Researcher: The target is YcgL domain-containing protein VP0875 from Vibrio parahaemolyticus: MLCSIYKSSKKEGTYLYIPKKDDFSQVPDTLMQMFGKPIPVMTIKLDGRKLAQVDIEKVKASLQNDGFFLQVPPPPENLLEKYKEQKAQQKNEQ

The starting antibody Fv, numbered sequentially along each chain, is: VH: QVQLVQSGAEVKKPGASVKVSCKASGYSFEKYYIHWVRQAPGQGLEWMGRILPEFGFTKYAPRLQDRVTMTRDTSTSTVYMELSSLRSEDTAVYYCARPGDESLAYWGQGTTVTVSS VL: DVVMTQSPLSLPVTLGQPASISCKSSQSLLLSSGKNALNWFQQRPGQSPRRLIYWASNRASGVPDRFSGSGSGTDFTLKISRVEAEDVGVYYCMQNLFGTLTFGQGTRLEIK

This is the structural model for those sequences.
Amino acid sequence: MLCSIYKSSKKEGTYLYIPKKDDFSQVPDTLMQMFGKPIPVMTIKLDGRKLAQVDIEKVKASLQNDGFFLQVPPPPENLLEKYKEQKAQQKNEQ
Amino acid sequence: QVQLVQSGAEVKKPGASVKVSCKASGYSFEKYYIHWVRQAPGQGLEWMGRILPEFGFTKYAPRLQDRVTMTRDTSTSTVYMELSSLRSEDTAVYYCARPGDESLAYWGQGTTVTVSS
Amino acid sequence: DVVMTQSPLSLPVTLGQPASISCKSSQSLLLSSGKNALNWFQQRPGQSPRRLIYWASNRASGVPDRFSGSGSGTDFTLKISRVEAEDVGVYYCMQNLFGTLTFGQGTRLEIK
Repeated sequence: MLCSIYKSSKKEGTYLYIPKKDDFSQVPDTLMQMFGKPIPVMTIKLDGRKLAQVDIEKVKASLQNDGFFLQVPPPPENLLEKYKEQKAQQKNEQ
Repeated sequence: QVQLVQSGAEVKKPGASVKVSCKASGYSFEKYYIHWVRQAPGQGLEWMGRILPEFGFTKYAPRLQDRVTMTRDTSTSTVYMELSSLRSEDTAVYYCARPGDESLAYWGQGTTVTVSS
Repeated sequence: DVVMTQSPLSLPVTLGQPASISCKSSQSLLLSSGKNALNWFQQRPGQSPRRLIYWASNRASGVPDRFSGSGSGTDFTLKISRVEAEDVGVYYCMQNLFGTLTFGQGTRLEIK
């Protein structure tokens, strides 16, 4: 499954995934107002990929069911724990 | 300490609406989804929907989406669940809950809503 | 669309004996990370639900180590190695993969 990823111009660390490049028709207007102008990042193939901050199965499910996926940054309370997980994962994969 | 404090019990007639509040404290209110889950007497848990306060972004259970509305007031760190066109089968305890690591780690005390003629 | 099926629905247990509760999902909950989007909750009489297990096998903070979760894909188990009086209540599994949450029907644990 392919998807195109856009960065929020208004909300740091916030990304929007859509199945068709530049087609935001399935994204609620109020969400787009808060998201701001979408800034293109990349188009990726989700199958077999491992994403650092999102589970690809949740992304796929959201794209299939809702037509988009909204990625928000981890809440401040959880950022240290996610950083520790990422460092442990990198160390083990060497 | 994370706290979710809900509004008090309600008694309603069929056809009316109810609006239950959930006041959050002890964390970054806007950054976490708040879910609503209800439980009819003697029955299991039913997910109603969720809201992300930062965006006001909602998703509702398909069975309820025509009758449920979730809103928030960021100035008071409060979310609201409104259920319209009430029926007797809507008699339940209504809970708000917030995720922890990936699941509903924190729960409100529950709000009893009774729908009777 | 996801159906979560628990068995048994009623579980009488002698104090100090083990208990086992099954949860089956109509769709796989396995993520590519190797984690499973499966959770367990306990509800004591008159109380709000309490999280026990997340990611199928991770105990939540403050949960005694006599509780353990296992399984992968569609088949999951919650075990209590030695049932105590405070364990009386209803136990629910829940999936959180597909953008909606679905609970199992619940298993009522009682002391014989």

Modeller: All structures and effects of sequence changes here are inferred from computed predictions, not measured.

Researcher: What do light-chain L31V and G99T do together?

Modeller: The pair ranks far worse than the start and is dropped. Val31 keeps leucine's contacts with target Asp55 and Glu57, and Thr99 adds a hydrogen bond to target Asp66. However, heavy-chain packing against target Lys11, Leu31 and Glu77 is reduced, which may outweigh that gain.

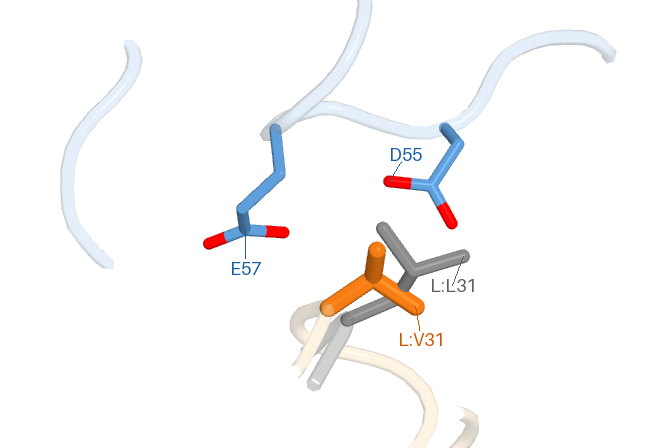
Light-chain L31V is shown with the old side chain gray, the new one orange, and target Asp55 and Glu57 blue. These views use one predicted model apiece and draw its polar contacts as dashes; the text follows the consensus of the predictions, so the two can differ.

Researcher: And heavy-chain F57L, in CDR-H2?

Modeller: It is predicted to improve binding and becomes the parent for the next step. Like phenylalanine, leucine rests against target Leu31 and Phe68, but it also reaches Leu70. A smaller, flexible side chain may fit this hydrophobic patch more easily.

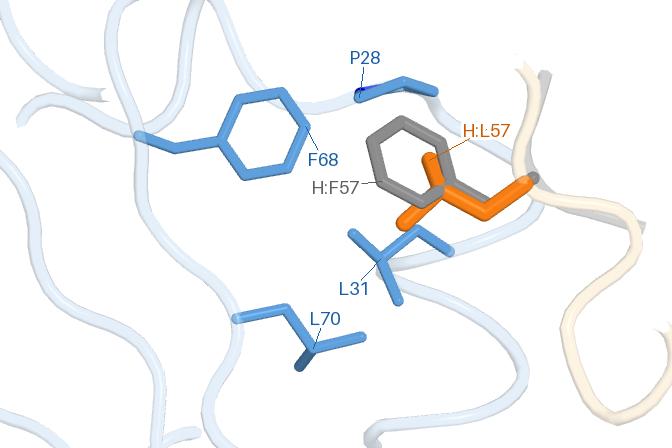
Heavy-chain F57L appears with target Pro28, Leu31, Phe68 and Leu70.

Researcher: What about heavy-chain S28T with G56D?

Modeller: This scores slightly above the parent, and both replacements are kept. Thr28 preserves serine's hydrogen bonds to target Glu77, while Asp56 grazes target Thr30, where glycine made no lasting contact. Heavy-chain Phe55 also reaches target Val72. Neither replacement can be credited alone.

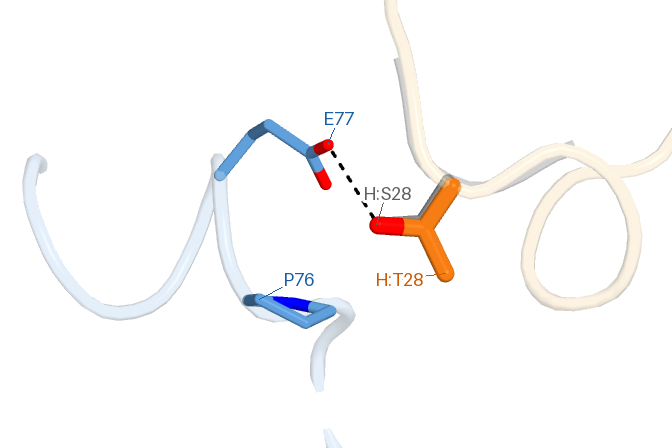
Heavy-chain S28T is drawn beside target Pro76 and Glu77.

Researcher: How do light-chain F98T and G99T fare in CDR-L3?

Modeller: Predicted affinity is essentially unchanged, so the parent stays. Either residue at 98 only brushes target Ala61 and Asn65. Thr99's hydroxyl offers target Asp66 a hydrogen bond that glycine did not, but heavy-chain Tyr32 loses its packing against target Glu77.

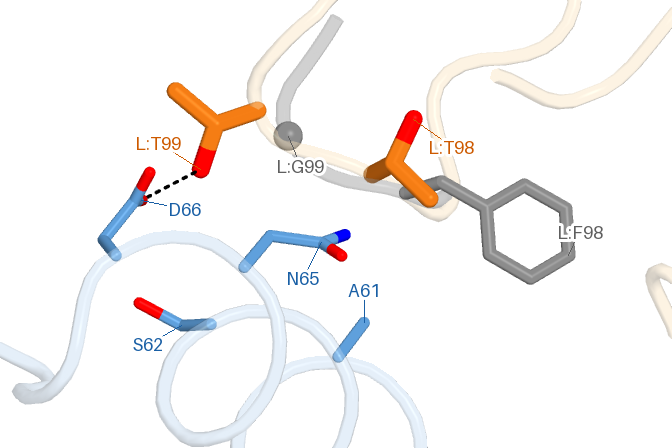
Light-chain F98T and G99T appear with target Ala61, Ser62, Asn65 and Asp66.

Researcher: What does light-chain L31V do alone?

Modeller: It ranks worse and is set aside. The shorter CDR-L1 side chain still meets target Asp55 but loses Glu57, suggesting that leucine's reach helps in this parent. New heavy-chain polar contacts with target Glu81 do not compensate.

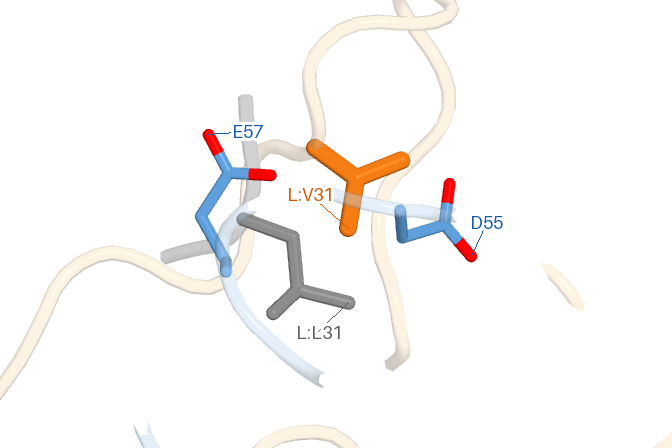
Light-chain L31V is shown near target Asp55 and Glu57.

Researcher: And light-chain N96S with G99T?

Modeller: They score about level with the parent and are not kept. Asparagine and serine at 96 both make only glancing contact with target Lys58. Thr99 again bonds to target Asp66 without a net benefit.

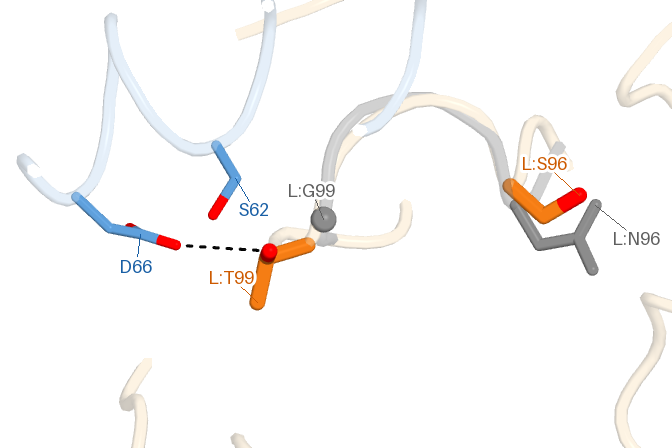
Light-chain N96S and G99T are drawn with target Ser62 and Asp66.

Researcher: What happens with light-chain L31V and G99T on the current parent?

Modeller: Predicted affinity decreases, so the parent stands. Val31 loses target Glu57, as it does alone, and heavy-chain Leu57 loses target Leu31. The bond from Thr99 to target Asp66 forms but does not rescue the design.

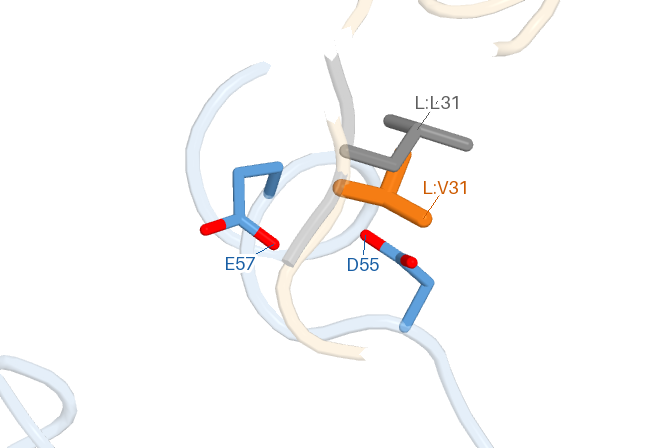
Light-chain L31V appears alongside target Asp55 and Glu57.

Researcher: How about light-chain L31V with A37I?

Modeller: That ranks slightly better and becomes the parent. Val31 now retains both target Asp55 and Glu57, while light-chain Ser33 gains a hydrogen bond and Lys35 a salt bridge to that aspartate. Neither alanine nor isoleucine at 37 steadily contacts the target. Since L31V alone scores below the same parent, Ile37 appears to help indirectly, perhaps by bracing CDR-L1.

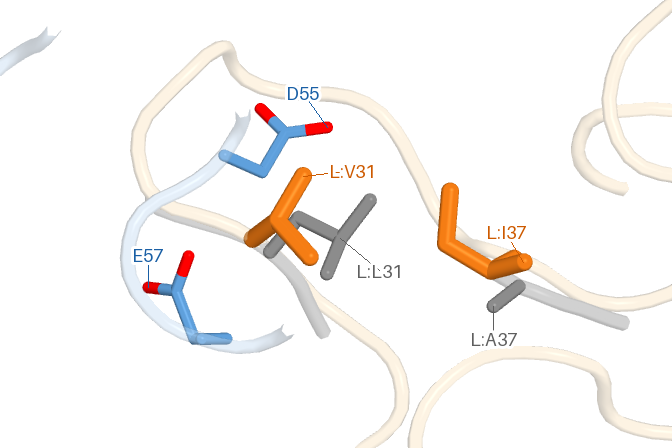
Light-chain L31V and A37I are shown with target Asp55 and Glu57.

Researcher: What follows from heavy-chain K31Y with light-chain V31R?

Modeller: They are predicted to destabilize the complex greatly and are dropped. Tyr31 meets target Pro76 where lysine met Pro75. Arg31 forms a salt bridge with target Asp55, but loses Glu57 and approaches the target's positively charged Lys91. The pose shifts, and heavy-chain Glu102 loses its salt bridge to target Lys58. Arginine may be too long here, though this step cannot separate the replacements.

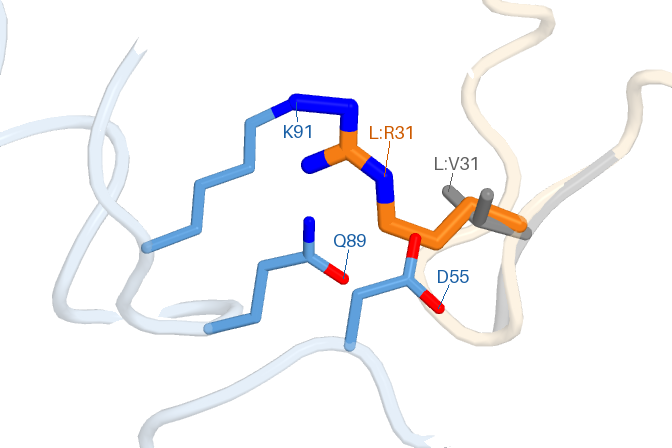
Light-chain V31R appears with target Asp55, Gln89 and Lys91, with the old binder overlaid on the new pose.

Researcher: And heavy-chain L57I?

Modeller: It ranks about the same, so leucine stays. Isoleucine keeps target Leu31 and trades Phe68 for Pro28, suggesting that this patch accepts either aliphatic shape.

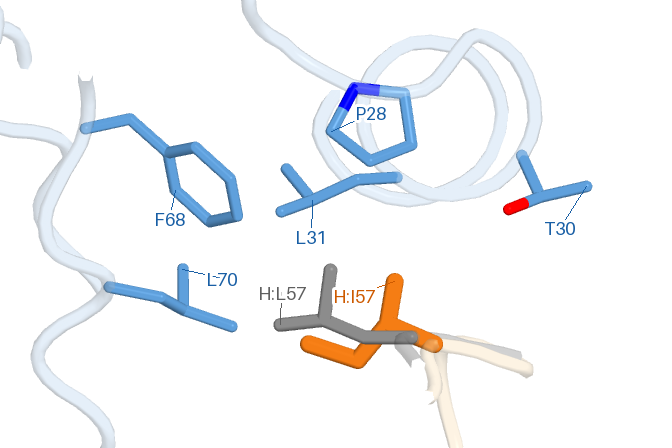
Heavy-chain L57I is drawn among target Pro28, Thr30, Leu31, Phe68 and Leu70.

Researcher: What does heavy-chain E102Q do in CDR-H3?

Modeller: It is predicted to impair binding and is not kept. Neutral glutamine avoids the like charge of target Asp55, but the salt bridge to target Lys58 gives way to a faint contact. Light-chain Ser33 and Lys35 also lose their bonds to target Asp55. Glutamate's attraction apparently outweighs its repulsion.

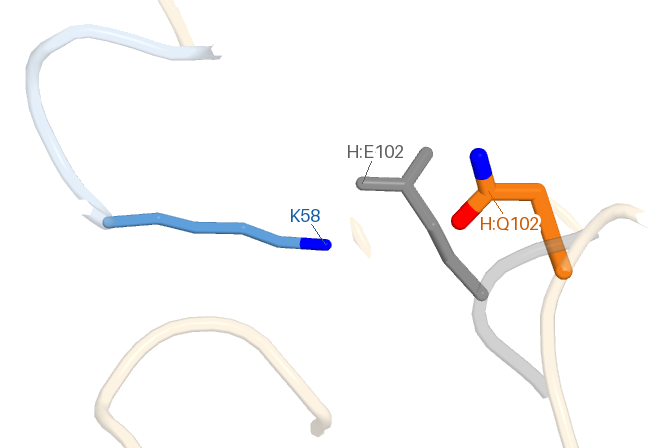
Heavy-chain E102Q is shown beside target Lys58, with the old binder overlaid on the new pose.

Researcher: What about light-chain L97W?

Modeller: It scores far below the parent and is discarded. Leucine lies against helical target residues Glu57 and Lys58, whereas tryptophan meets Asp55 and Lys58. Heavy-chain Glu102 loses its salt bridge, and light-chain Val31 loses target Asp55. The bulky ring probably crowds this charged region.

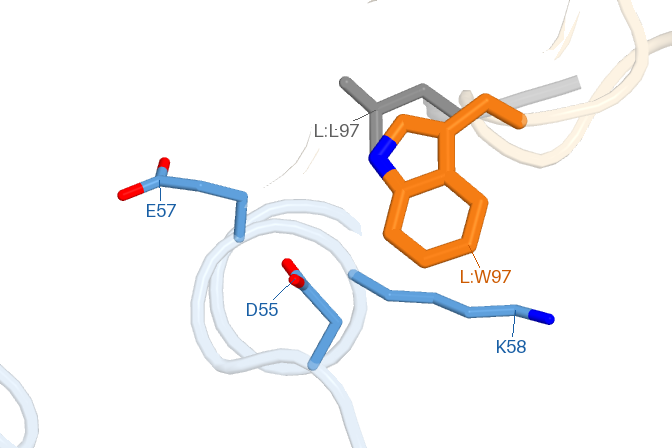
Light-chain L97W appears with target Asp55, Glu57 and Lys58.

Researcher: How do heavy-chain Y32I and E54W compare with the parent?

Modeller: They rank worse, and neither is kept. Ile32 still touches target Pro75 but lacks tyrosine's hydrogen bonds to Glu77 and Asn78. Trp54 spreads across target Lys11, Val72 and Pro73, giving up glutamate's salt bridge to Lys11. Either polar loss could explain the result.

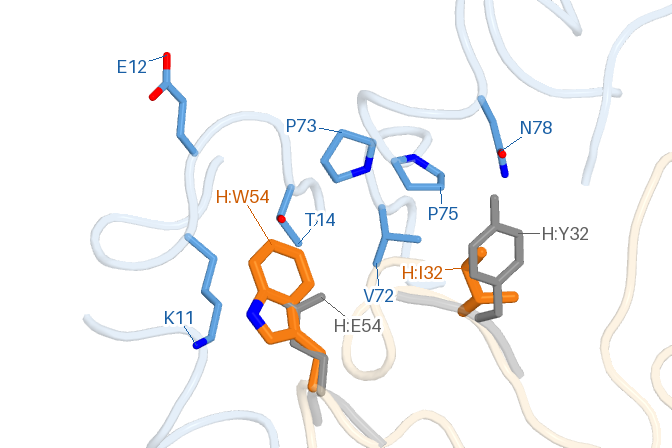
Heavy-chain Y32I and E54W are drawn with target residues including Lys11, Val72, Pro73, Pro75 and Asn78.

Researcher: And light-chain A60D with F98T?

Modeller: Predicted affinity decreases, leaving the parent in place. In CDR-L2, where alanine had no steady contact, Asp60 puts a negative charge near target Glu85. Thr98 touches target Ala61 but lacks the backbone hydrogen bond that Phe98 makes to target Asn65 in this parent. Both the repulsion and the lost bond may contribute.

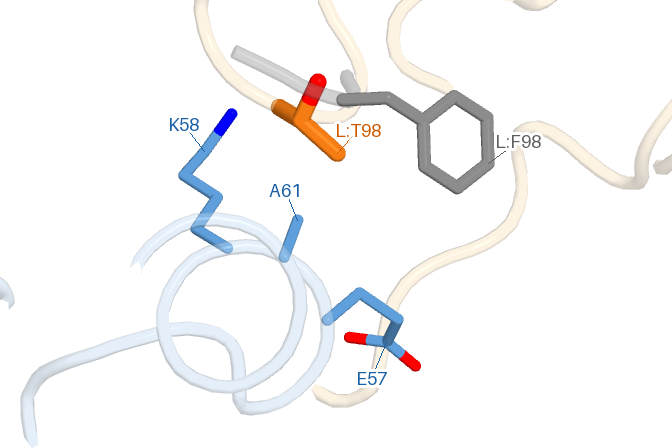
Light-chain F98T is shown with target Glu57, Lys58 and Ala61.

Researcher: What about heavy-chain K31Y with I34M?

Modeller: The ranking hardly moves, so the parent is retained. Tyr31 lies against target Pro75 as lysine does, and neither residue at 34 steadily meets the target. This tolerance points to light-chain V31R as the likelier cause of the drop when it accompanies K31Y.

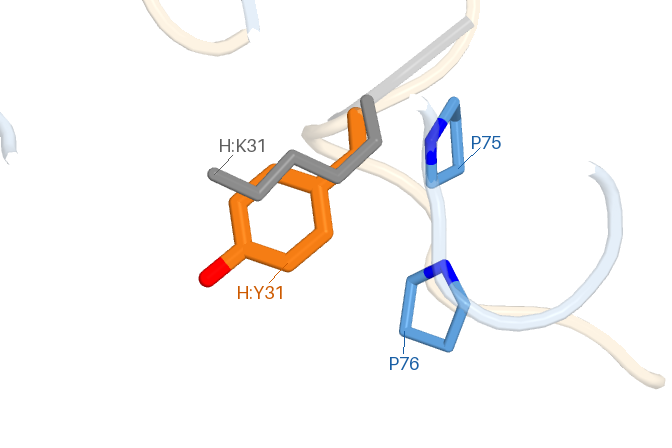
Heavy-chain K31Y appears beside target Pro75 and Pro76.

Researcher: Which design ranks best overall?

Modeller: The one carrying heavy-chain S28T, G56D and F57L with light-chain L31V and A37I. It scores far above the start, and its interface is confidently predicted: VH: QVQLVQSGAEVKKPGASVKVSCKASGYTFEKYYIHWVRQAPGQGLEWMGRILPEFDLTKYAPRLQDRVTMTRDTSTSTVYMELSSLRSEDTAVYYCARPGDESLAYWGQGTTVTVSS VL: DVVMTQSPLSLPVTLGQPASISCKSSQSLLVSSGKNILNWFQQRPGQSPRRLIYWASNRASGVPDRFSGSGSGTDFTLKISRVEAEDVGVYYCMQNLFGTLTFGQGTRLEIK

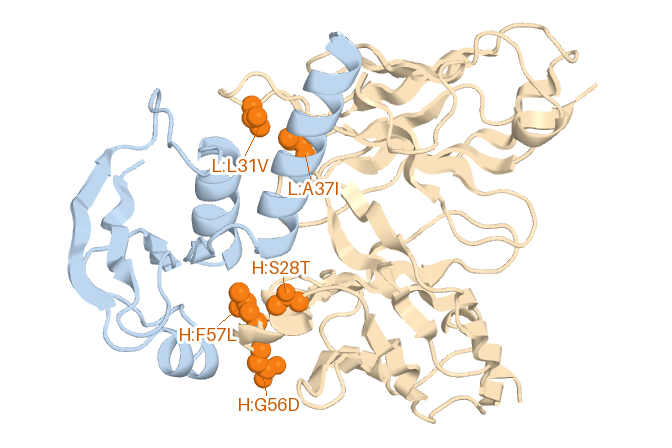
The final complex shows the target pale blue, the binder pale orange, and side chains differing from the start as orange spheres.

Researcher: What does this target want from a binder?

Modeller: On the heavy chain, the predictions favor hydrophobic Phe55 and an aliphatic residue at 57 against the patch around target Leu31. They favor hydroxyl-bearing Thr28 and Tyr32 at target Glu77, and complementary charges, with heavy-chain Glu54, Lys59 and Glu102 facing target Lys11, Asp66 and Lys58 respectively.

On the light chain, they favor leucine at 97 and valine at 31 when Ile37 accompanies it, with Ser33 and Lys35 bonding to target Asp55. They disfavor tryptophan at light-chain 97, probably arginine at light-chain 31, and neutralizing heavy-chain Glu102. An added hydrogen bond, like that of light-chain Thr99, brings no evident predicted gain when other contacts are lost.